# Side-chain edits in a helical minibinder against a DsrE family protein

The target was a DsrE family protein from Aequorivita, or possibly one domain of it.

Target sequence: MKNIFIVLIALVSFSVTAQQQQITDDFVVLTSNPEQLKPILLAAKELNTSGDFKIILYGANVSPIKTSDTEENRKQAIKQNVSLNVCKMSLDRLKIDPKDLPKEVEVVDNAFLTAFQLQKKGYKLLSL

The site combined a largely nonpolar helical face (F112, L113, A115 and F116, bordered by Q119 and K120), a second helical patch (M89, S90, R93 and L94), strand residues such as L125, and loops carrying S32, G59, A60, N61 and N110.

Starting binder sequence: SEDERLKRQHGRMFQQKMQRLKQEIQEIKQSGLSDDEKKKKIKEIKKEMEYAEKHFKEAMEYLS

The two are predicted to dock like this:
Amino acid sequence: MKNIFIVLIALVSFSVTAQQQQITDDFVVLTSNPEQLKPILLAAKELNTSGDFKIILYGANVSPIKTSDTEENRKQAIKQNVSLNVCKMSLDRLKIDPKDLPKEVEVVDNAFLTAFQLQKKGYKLLSL
Amino acid sequence: SEDERLKRQHGRMFQQKMQRLKQEIQEIKQSGLSDDEKKKKIKEIKKEMEYAEKHFKEAMEYLS
Repeated sequence: MKNIFIVLIALVSFSVTAQQQQITDDFVVLTSNPEQLKPILLAAKELNTSGDFKIILYGANVSPIKTSDTEENRKQAIKQNVSLNVCKMSLDRLKIDPKDLPKEVEVVDNAFLTAFQLQKKGYKLLSL
Repeated sequence: SEDERLKRQHGRMFQQKMQRLKQEIQEIKQSGLSDDEKKKKIKEIKKEMEYAEKHFKEAMEYLS
């Protein structure tokens, strides 16, 4: 049988092996809408990276991060090892004390600066 | 430099976010919501834009 048939079988086998490759990239997702937490976490679960995955919430509507509205999402983030972060400048505008935040929620000084600095470290950035 | 390239990229991403927010305002204006609900939603989006612009500017100034 022709050598081209053997080459085609080999190429198919290589493609299957490549499709099983673990994603190892680090990701950071910047959002101003706490309602996007659920779809972001779903995407993080399907992506299944072995690297770091950070969510940075900023903007005028961050207060749900400390309420029951996001409790399920915060539990899911812990389970998936997804870091939840909120912009301190957004908290200050809303007069939310960082001490009142759930334990699993971290604070960053400026969401835009943090996203830039993470991207310089090799994080892949998605800005929503 | 790589830093300058990334600063330009973040500027473009930020402007795209601002354009998406402006587009959302227009969609609200054309929606079937009451005038009071439109006014409230548009005010919230304008506050988000103003706040984001201020903080983005501060981030870029820190980097310069």

The 64-residue binder met the site with two helices. Helix 1 lay mainly along target F116, Q119 and K120, while helix 2 ran from the loops across to target F112 and L113. All structures and outcomes described here were predicted computationally and were not measured. Each step made one edit to the template, meaning the best design up to that point.

## Step 1. E48Q

Binder E48, in helix 2, formed a hydrogen bond with target S32 and was changed to glutamine. By the model, the variant was more likely to bind, and it became the template. Q48 rested against target G59 and hydrogen-bonded to the backbone of A60. An amide can donate as well as accept hydrogen bonds and is cheaper to bury than a carboxylate, which may suit these loops.

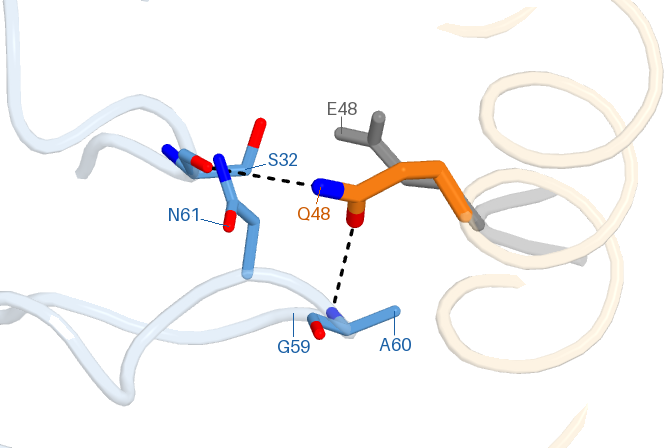
E48Q beside target S32, G59, A60 and N61, with the old side chain in gray, the new one in orange and target residues in blue. These views use one predicted model apiece and draw its polar contacts as dashes; the text counts only contacts that most of the models share.

## Step 2. Q9E

In helix 1, binder Q9, a hydrogen-bond partner of target Q119, was replaced by glutamate. The edit was predicted to be damaging and was dropped. E9 made almost no contact with Q119. The two side chains are nearly the same shape, so the cost probably came from the added charge or the missing hydrogen-bond donor.

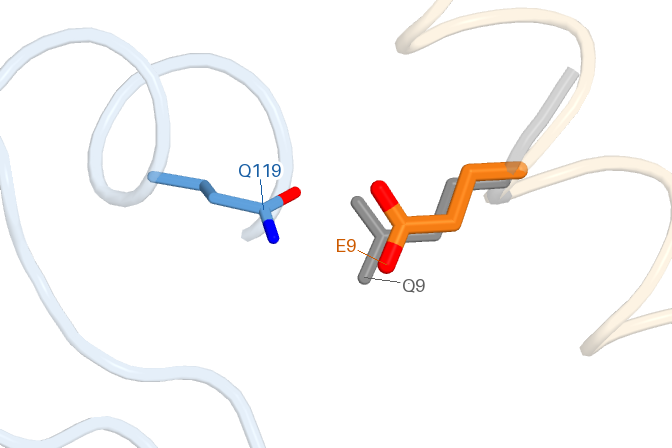
Q9E shown with target Q119.

## Step 3. Y62N

Near the end of helix 2, binder Y62 lay against target L113. With asparagine in its place, the model rated binding as less likely, and the template was unchanged. N62 only grazed L113, suggesting that a short polar side chain could not cover the leucine as the ring had.

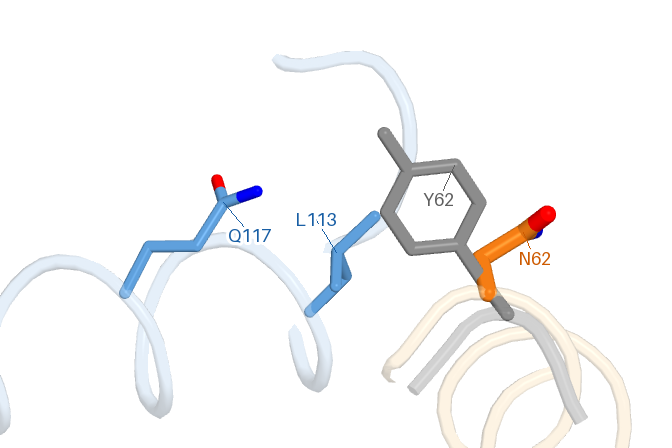
Y62N next to target L113 and Q117.

## Step 4. H55R

Arginine replaced binder H55, which sat against target M89 and F112 and made a backbone hydrogen bond to N110. This was predicted to be severely damaging, so histidine stayed. The variant could not be placed reliably on the target, leaving its contacts unknown. A long, charged side chain may have been hard to accommodate where a compact ring had met two nonpolar residues.

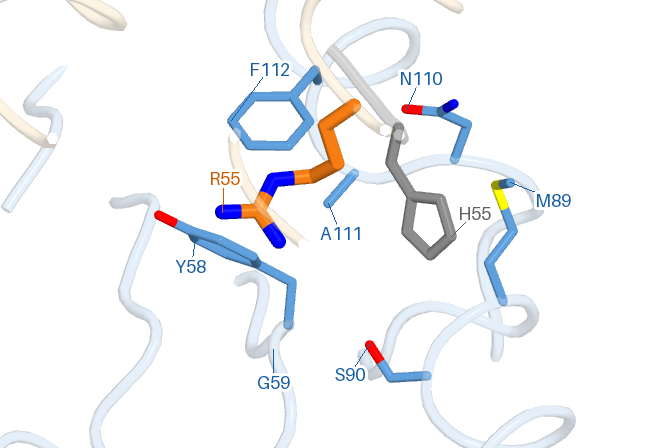
H55R laid onto the earlier design's pose, among target residues including M89, S90, N110 and F112.

## Step 5. H10N

Binder H10 touched target A115 and F116 and hydrogen-bonded to Q119. Changing it to asparagine left the design much less likely to bind, by the model, and the edit was discarded. N10 retained a hydrogen bond to Q119 but lost both packing contacts, and neighbouring binder Q9 lost its own bond to Q119. The ring therefore seemed to supply packing and local support that a hydrogen bond alone could not replace.

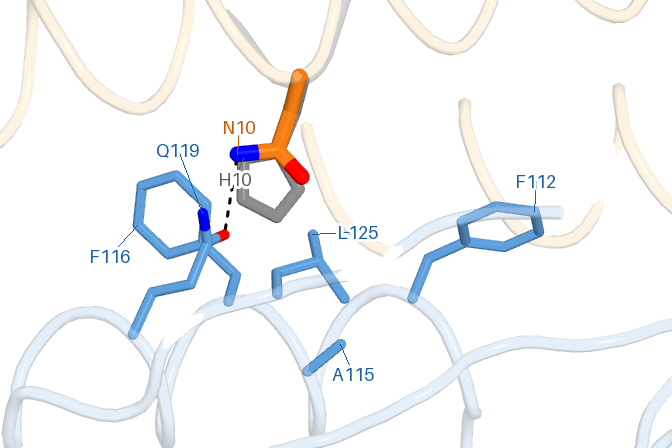
H10N with target F112, A115, F116, Q119 and L125.

## Step 6. E44N

Binder E44, in helix 2, had only marginal contact with target A60 and was changed to asparagine. The edit was predicted to be advantageous and was carried forward alongside Q48. N44 formed a hydrogen bond with target N61, and binder Y51 gained contact with target L94. The shorter, neutral side chain probably matched the loop better and may have let the helix settle closer.

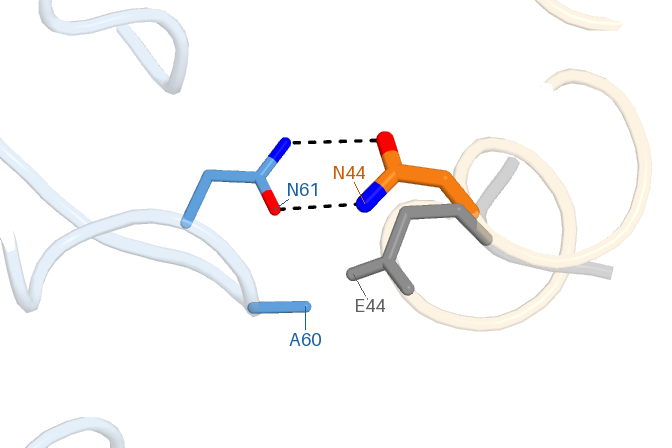
E44N near target A60 and N61.

## Step 7. Y51F

This edit removed the hydroxyl of binder Y51, which lay against target G59, A60, S90, R93 and L94. The model found the variant more likely to bind, and F51 entered the template. It touched the same five residues, while binder Q48 lost hydrogen bonds to the backbones of target S32 and A60. These contacts did not explain the gain, although a partly buried hydroxyl might have carried a desolvation cost.

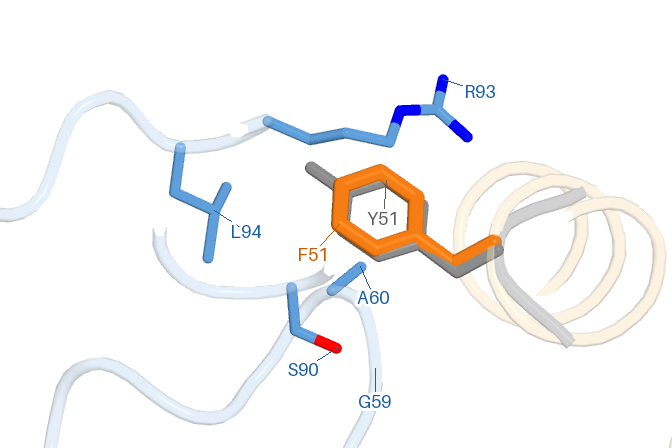
Y51F surrounded by target G59, A60, S90, R93 and L94.

## Step 8. E58A

Alanine replaced binder E58, which leaned on target M89 from helix 2. Predicted to be advantageous, the edit was added to the template. A58 still touched M89, and binder A52 gained contact with target F112. A small, helix-favouring side chain plausibly sat more easily beside the methionine than a carboxylate did and allowed a closer approach.

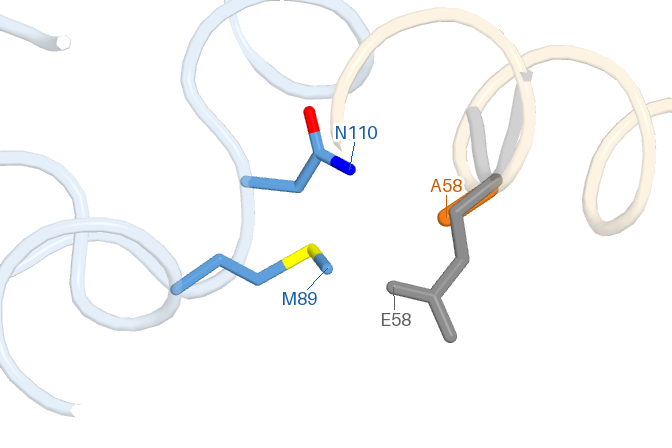
E58A alongside target M89 and N110.

## Step 9. L6F

Binder L6, in helix 1, was nestled against target F116 and K120 and was enlarged to phenylalanine. Binding became far less likely, by the model, and leucine was retained. No dependable arrangement of the complex emerged, so the cause remained uncertain. The rigid ring may have been too bulky for the space beside F116.

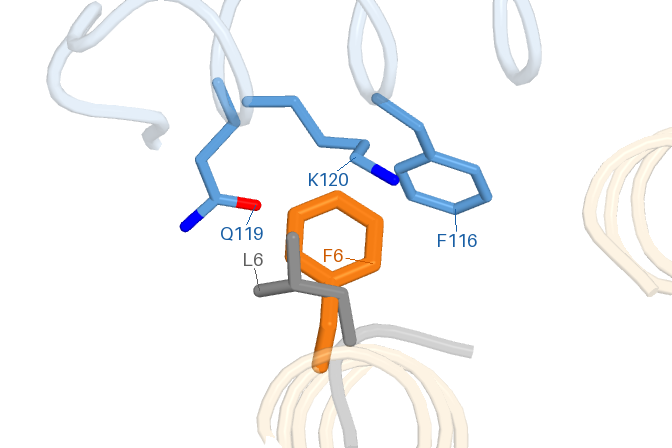
L6F with target F116, Q119 and K120.

## Step 10. F51A

Binder F51, spanning target G59, A60, S90, R93 and L94, was cut back to alanine. The edit was predicted to be damaging and was not kept. A51 reached only R93. Binder K47 also lost contact with target A60, and binder K54 parted from target R93, ending both a packing contact and a close approach of like charges. Any electrostatic relief was apparently outweighed by the loss of the ring's broad coverage.

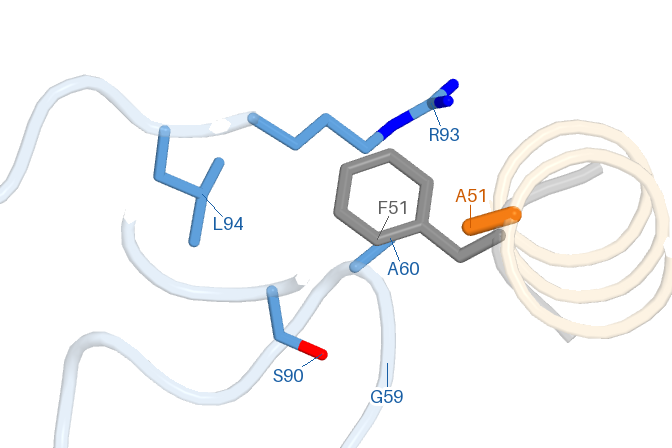
F51A facing target G59, A60, S90, R93 and L94.

## Step 11. K7T

Threonine was substituted for binder K7, which lay along target F116. The model rated the variant about as likely to bind as the template, which kept its lysine. T7 scarcely reached F116, and binder D3 stopped packing against target K120. Meanwhile, binder Q48 regained hydrogen bonds to the backbones of target S32 and A60 and packed against A60. Either these changes offset each other or the lysine contact contributed little.

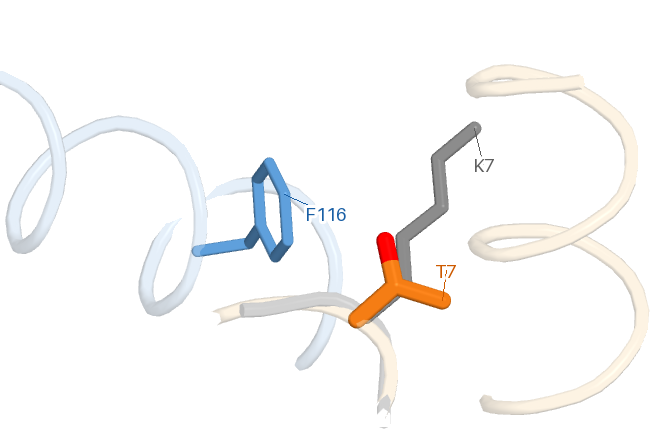
K7T beside target F116.

## Step 12. L63F

Binder L63, at the end of helix 2, contacted target L113 and F116 and was changed to phenylalanine. The prediction was of heavy damage, and the template stood. F63 touched the same two residues and binder H10 gained contact with target A115, but binder F14 and A52 both lost target F112, and binder D3 no longer packed against target K120. The larger ring may have wedged the binder away from the nonpolar face.

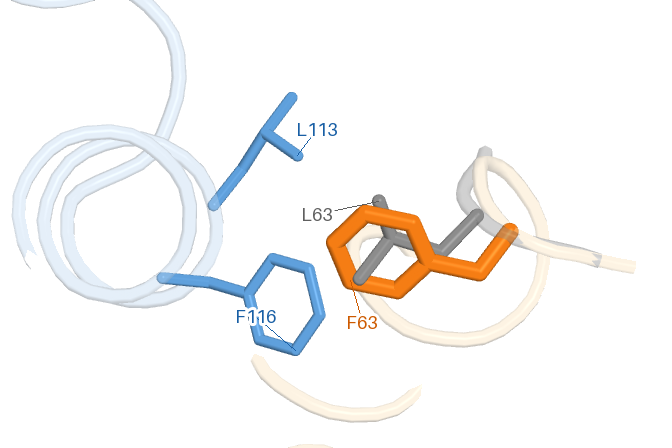
L63F against target L113 and F116.

## Step 13. Q48E

Binder Q48, by now hydrogen-bonded to target S32, was returned to the original glutamate. By the model, this made binding much less likely, and glutamine stayed. E48 also bonded to S32, and the only contact lost was between binder A52 and target F112, which hardly accounted for so large an effect. Together with step 1, the result suggested that a negative charge was poorly accommodated beside these loops.

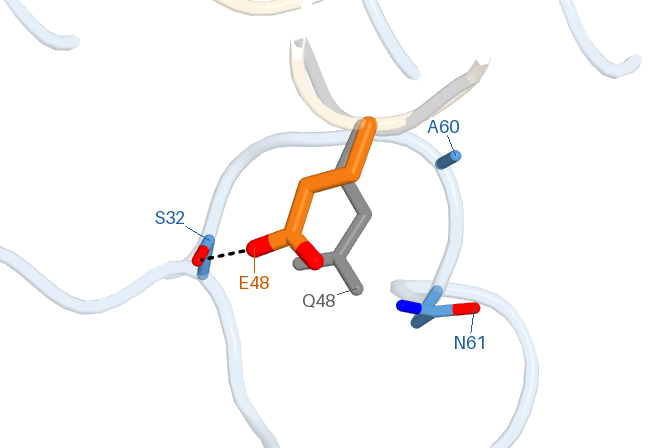
Q48E near target S32, A60 and N61.

## Step 14. F51M

Methionine took the place of binder F51 against target G59, A60, S90, R93 and L94. The edit was predicted to be tolerated, with no clear gain, and was not adopted. M51 reached all five residues, although packing was lost between binder A52 and target F112 and between binder K54 and target R93. Set beside the tyrosine and alanine variants, this implied that nonpolar bulk mattered more here than aromaticity.

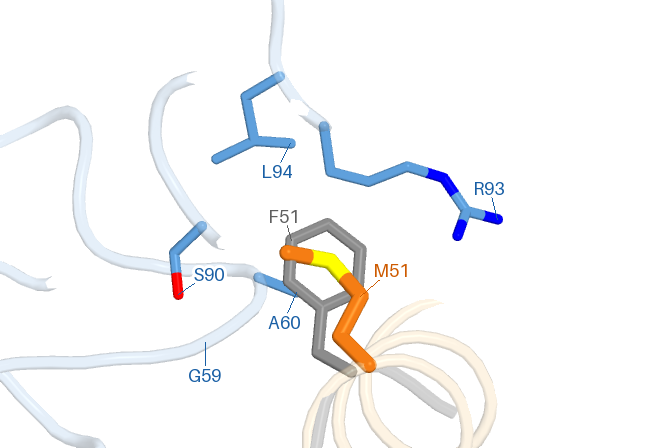
F51M amid target G59, A60, S90, R93 and L94.

## Step 15. Y62E

Binder Y62, still resting on target L113, was changed to glutamate. The modelled likelihood of binding was essentially unchanged, as was the template. E62 maintained the L113 contact, while binder A52 lost target F112. Glutamate has one more methylene than asparagine, and that reach may explain the contrast with step 3, although the template had also changed in between.

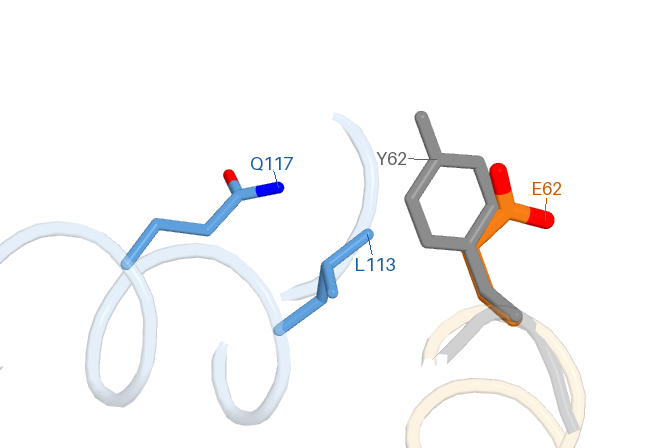
Y62E with target L113 and Q117.

## Step 16. A58S

Serine added a hydroxyl to binder A58, which touched target M89. This edit was predicted to be neutral, and alanine remained in the template. S58 preserved the M89 contact, with no changes elsewhere. The advantage of alanine over glutamate thus probably reflected small size or lack of charge more than hydrophobicity.

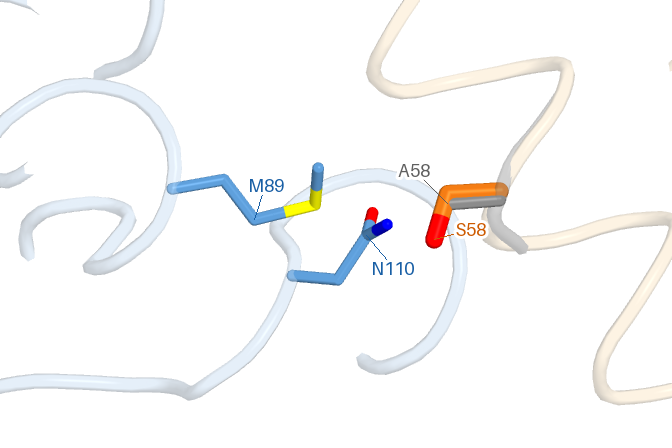
A58S next to target M89 and N110.

## Step 17. Y62F

Binder Y62, in contact with target L113, was replaced by phenylalanine. The variant was neither more nor less likely to bind, by the model, and tyrosine was kept. F62 still covered L113, while binder A52 lost contact with target F112. The hydroxyl appeared dispensable, consistent with a position that mainly needed to reach the leucine.

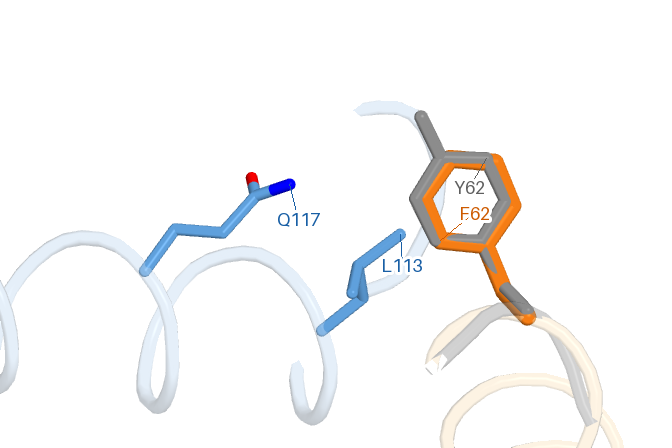
Y62F beside target L113 and Q117.

## Final design

The best design was the template established in step 8, carrying E44N, E48Q, Y51F and E58A.

Final binder sequence: SEDERLKRQHGRMFQQKMQRLKQEIQEIKQSGLSDDEKKKKIKNIKKQMEFAEKHFKAAMEYLS

By the model, it was far more likely to bind than the starting design, and its interface was predicted with confidence. All four edits lay in helix 2, and three removed a negative charge. The final interface also included a salt bridge from binder E50 to target R93 and hydrogen bonds from binder H55 to target S90.

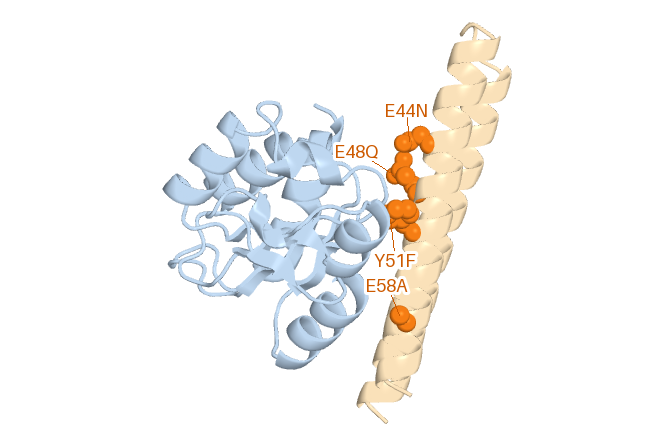
The final complex, with the target in pale blue, the binder in pale orange and the side chains that differ from the start as orange spheres.

## What the predictions favoured

The predictions favoured a close fit over target F112, L113 and F116, carried by leucines at binder positions 6 and 63 and histidines at 10 and 55, which combined ring packing with hydrogen bonding. The substitutions to avoid were phenylalanine for either leucine, asparagine at 10 and arginine at 55. Binder F14, F56 and A59 also covered this face but were not varied.

Between the target's G59 loop and R93 helix, binder position 51 did best with a large nonpolar side chain, either phenylalanine or methionine. Position 58, beside target M89, suited a small uncharged residue such as alanine or serine. Position 62 accepted varied side chains that reached target L113, though not the shorter asparagine, and position 7 tolerated threonine.

At the polar margins, the predictions preferred neutral amides: glutamine at binder position 9 facing target Q119, asparagine at 44 facing target N61, and glutamine at 48 near target S32 and A60. Glutamate was disfavoured at all three, as it was at 58.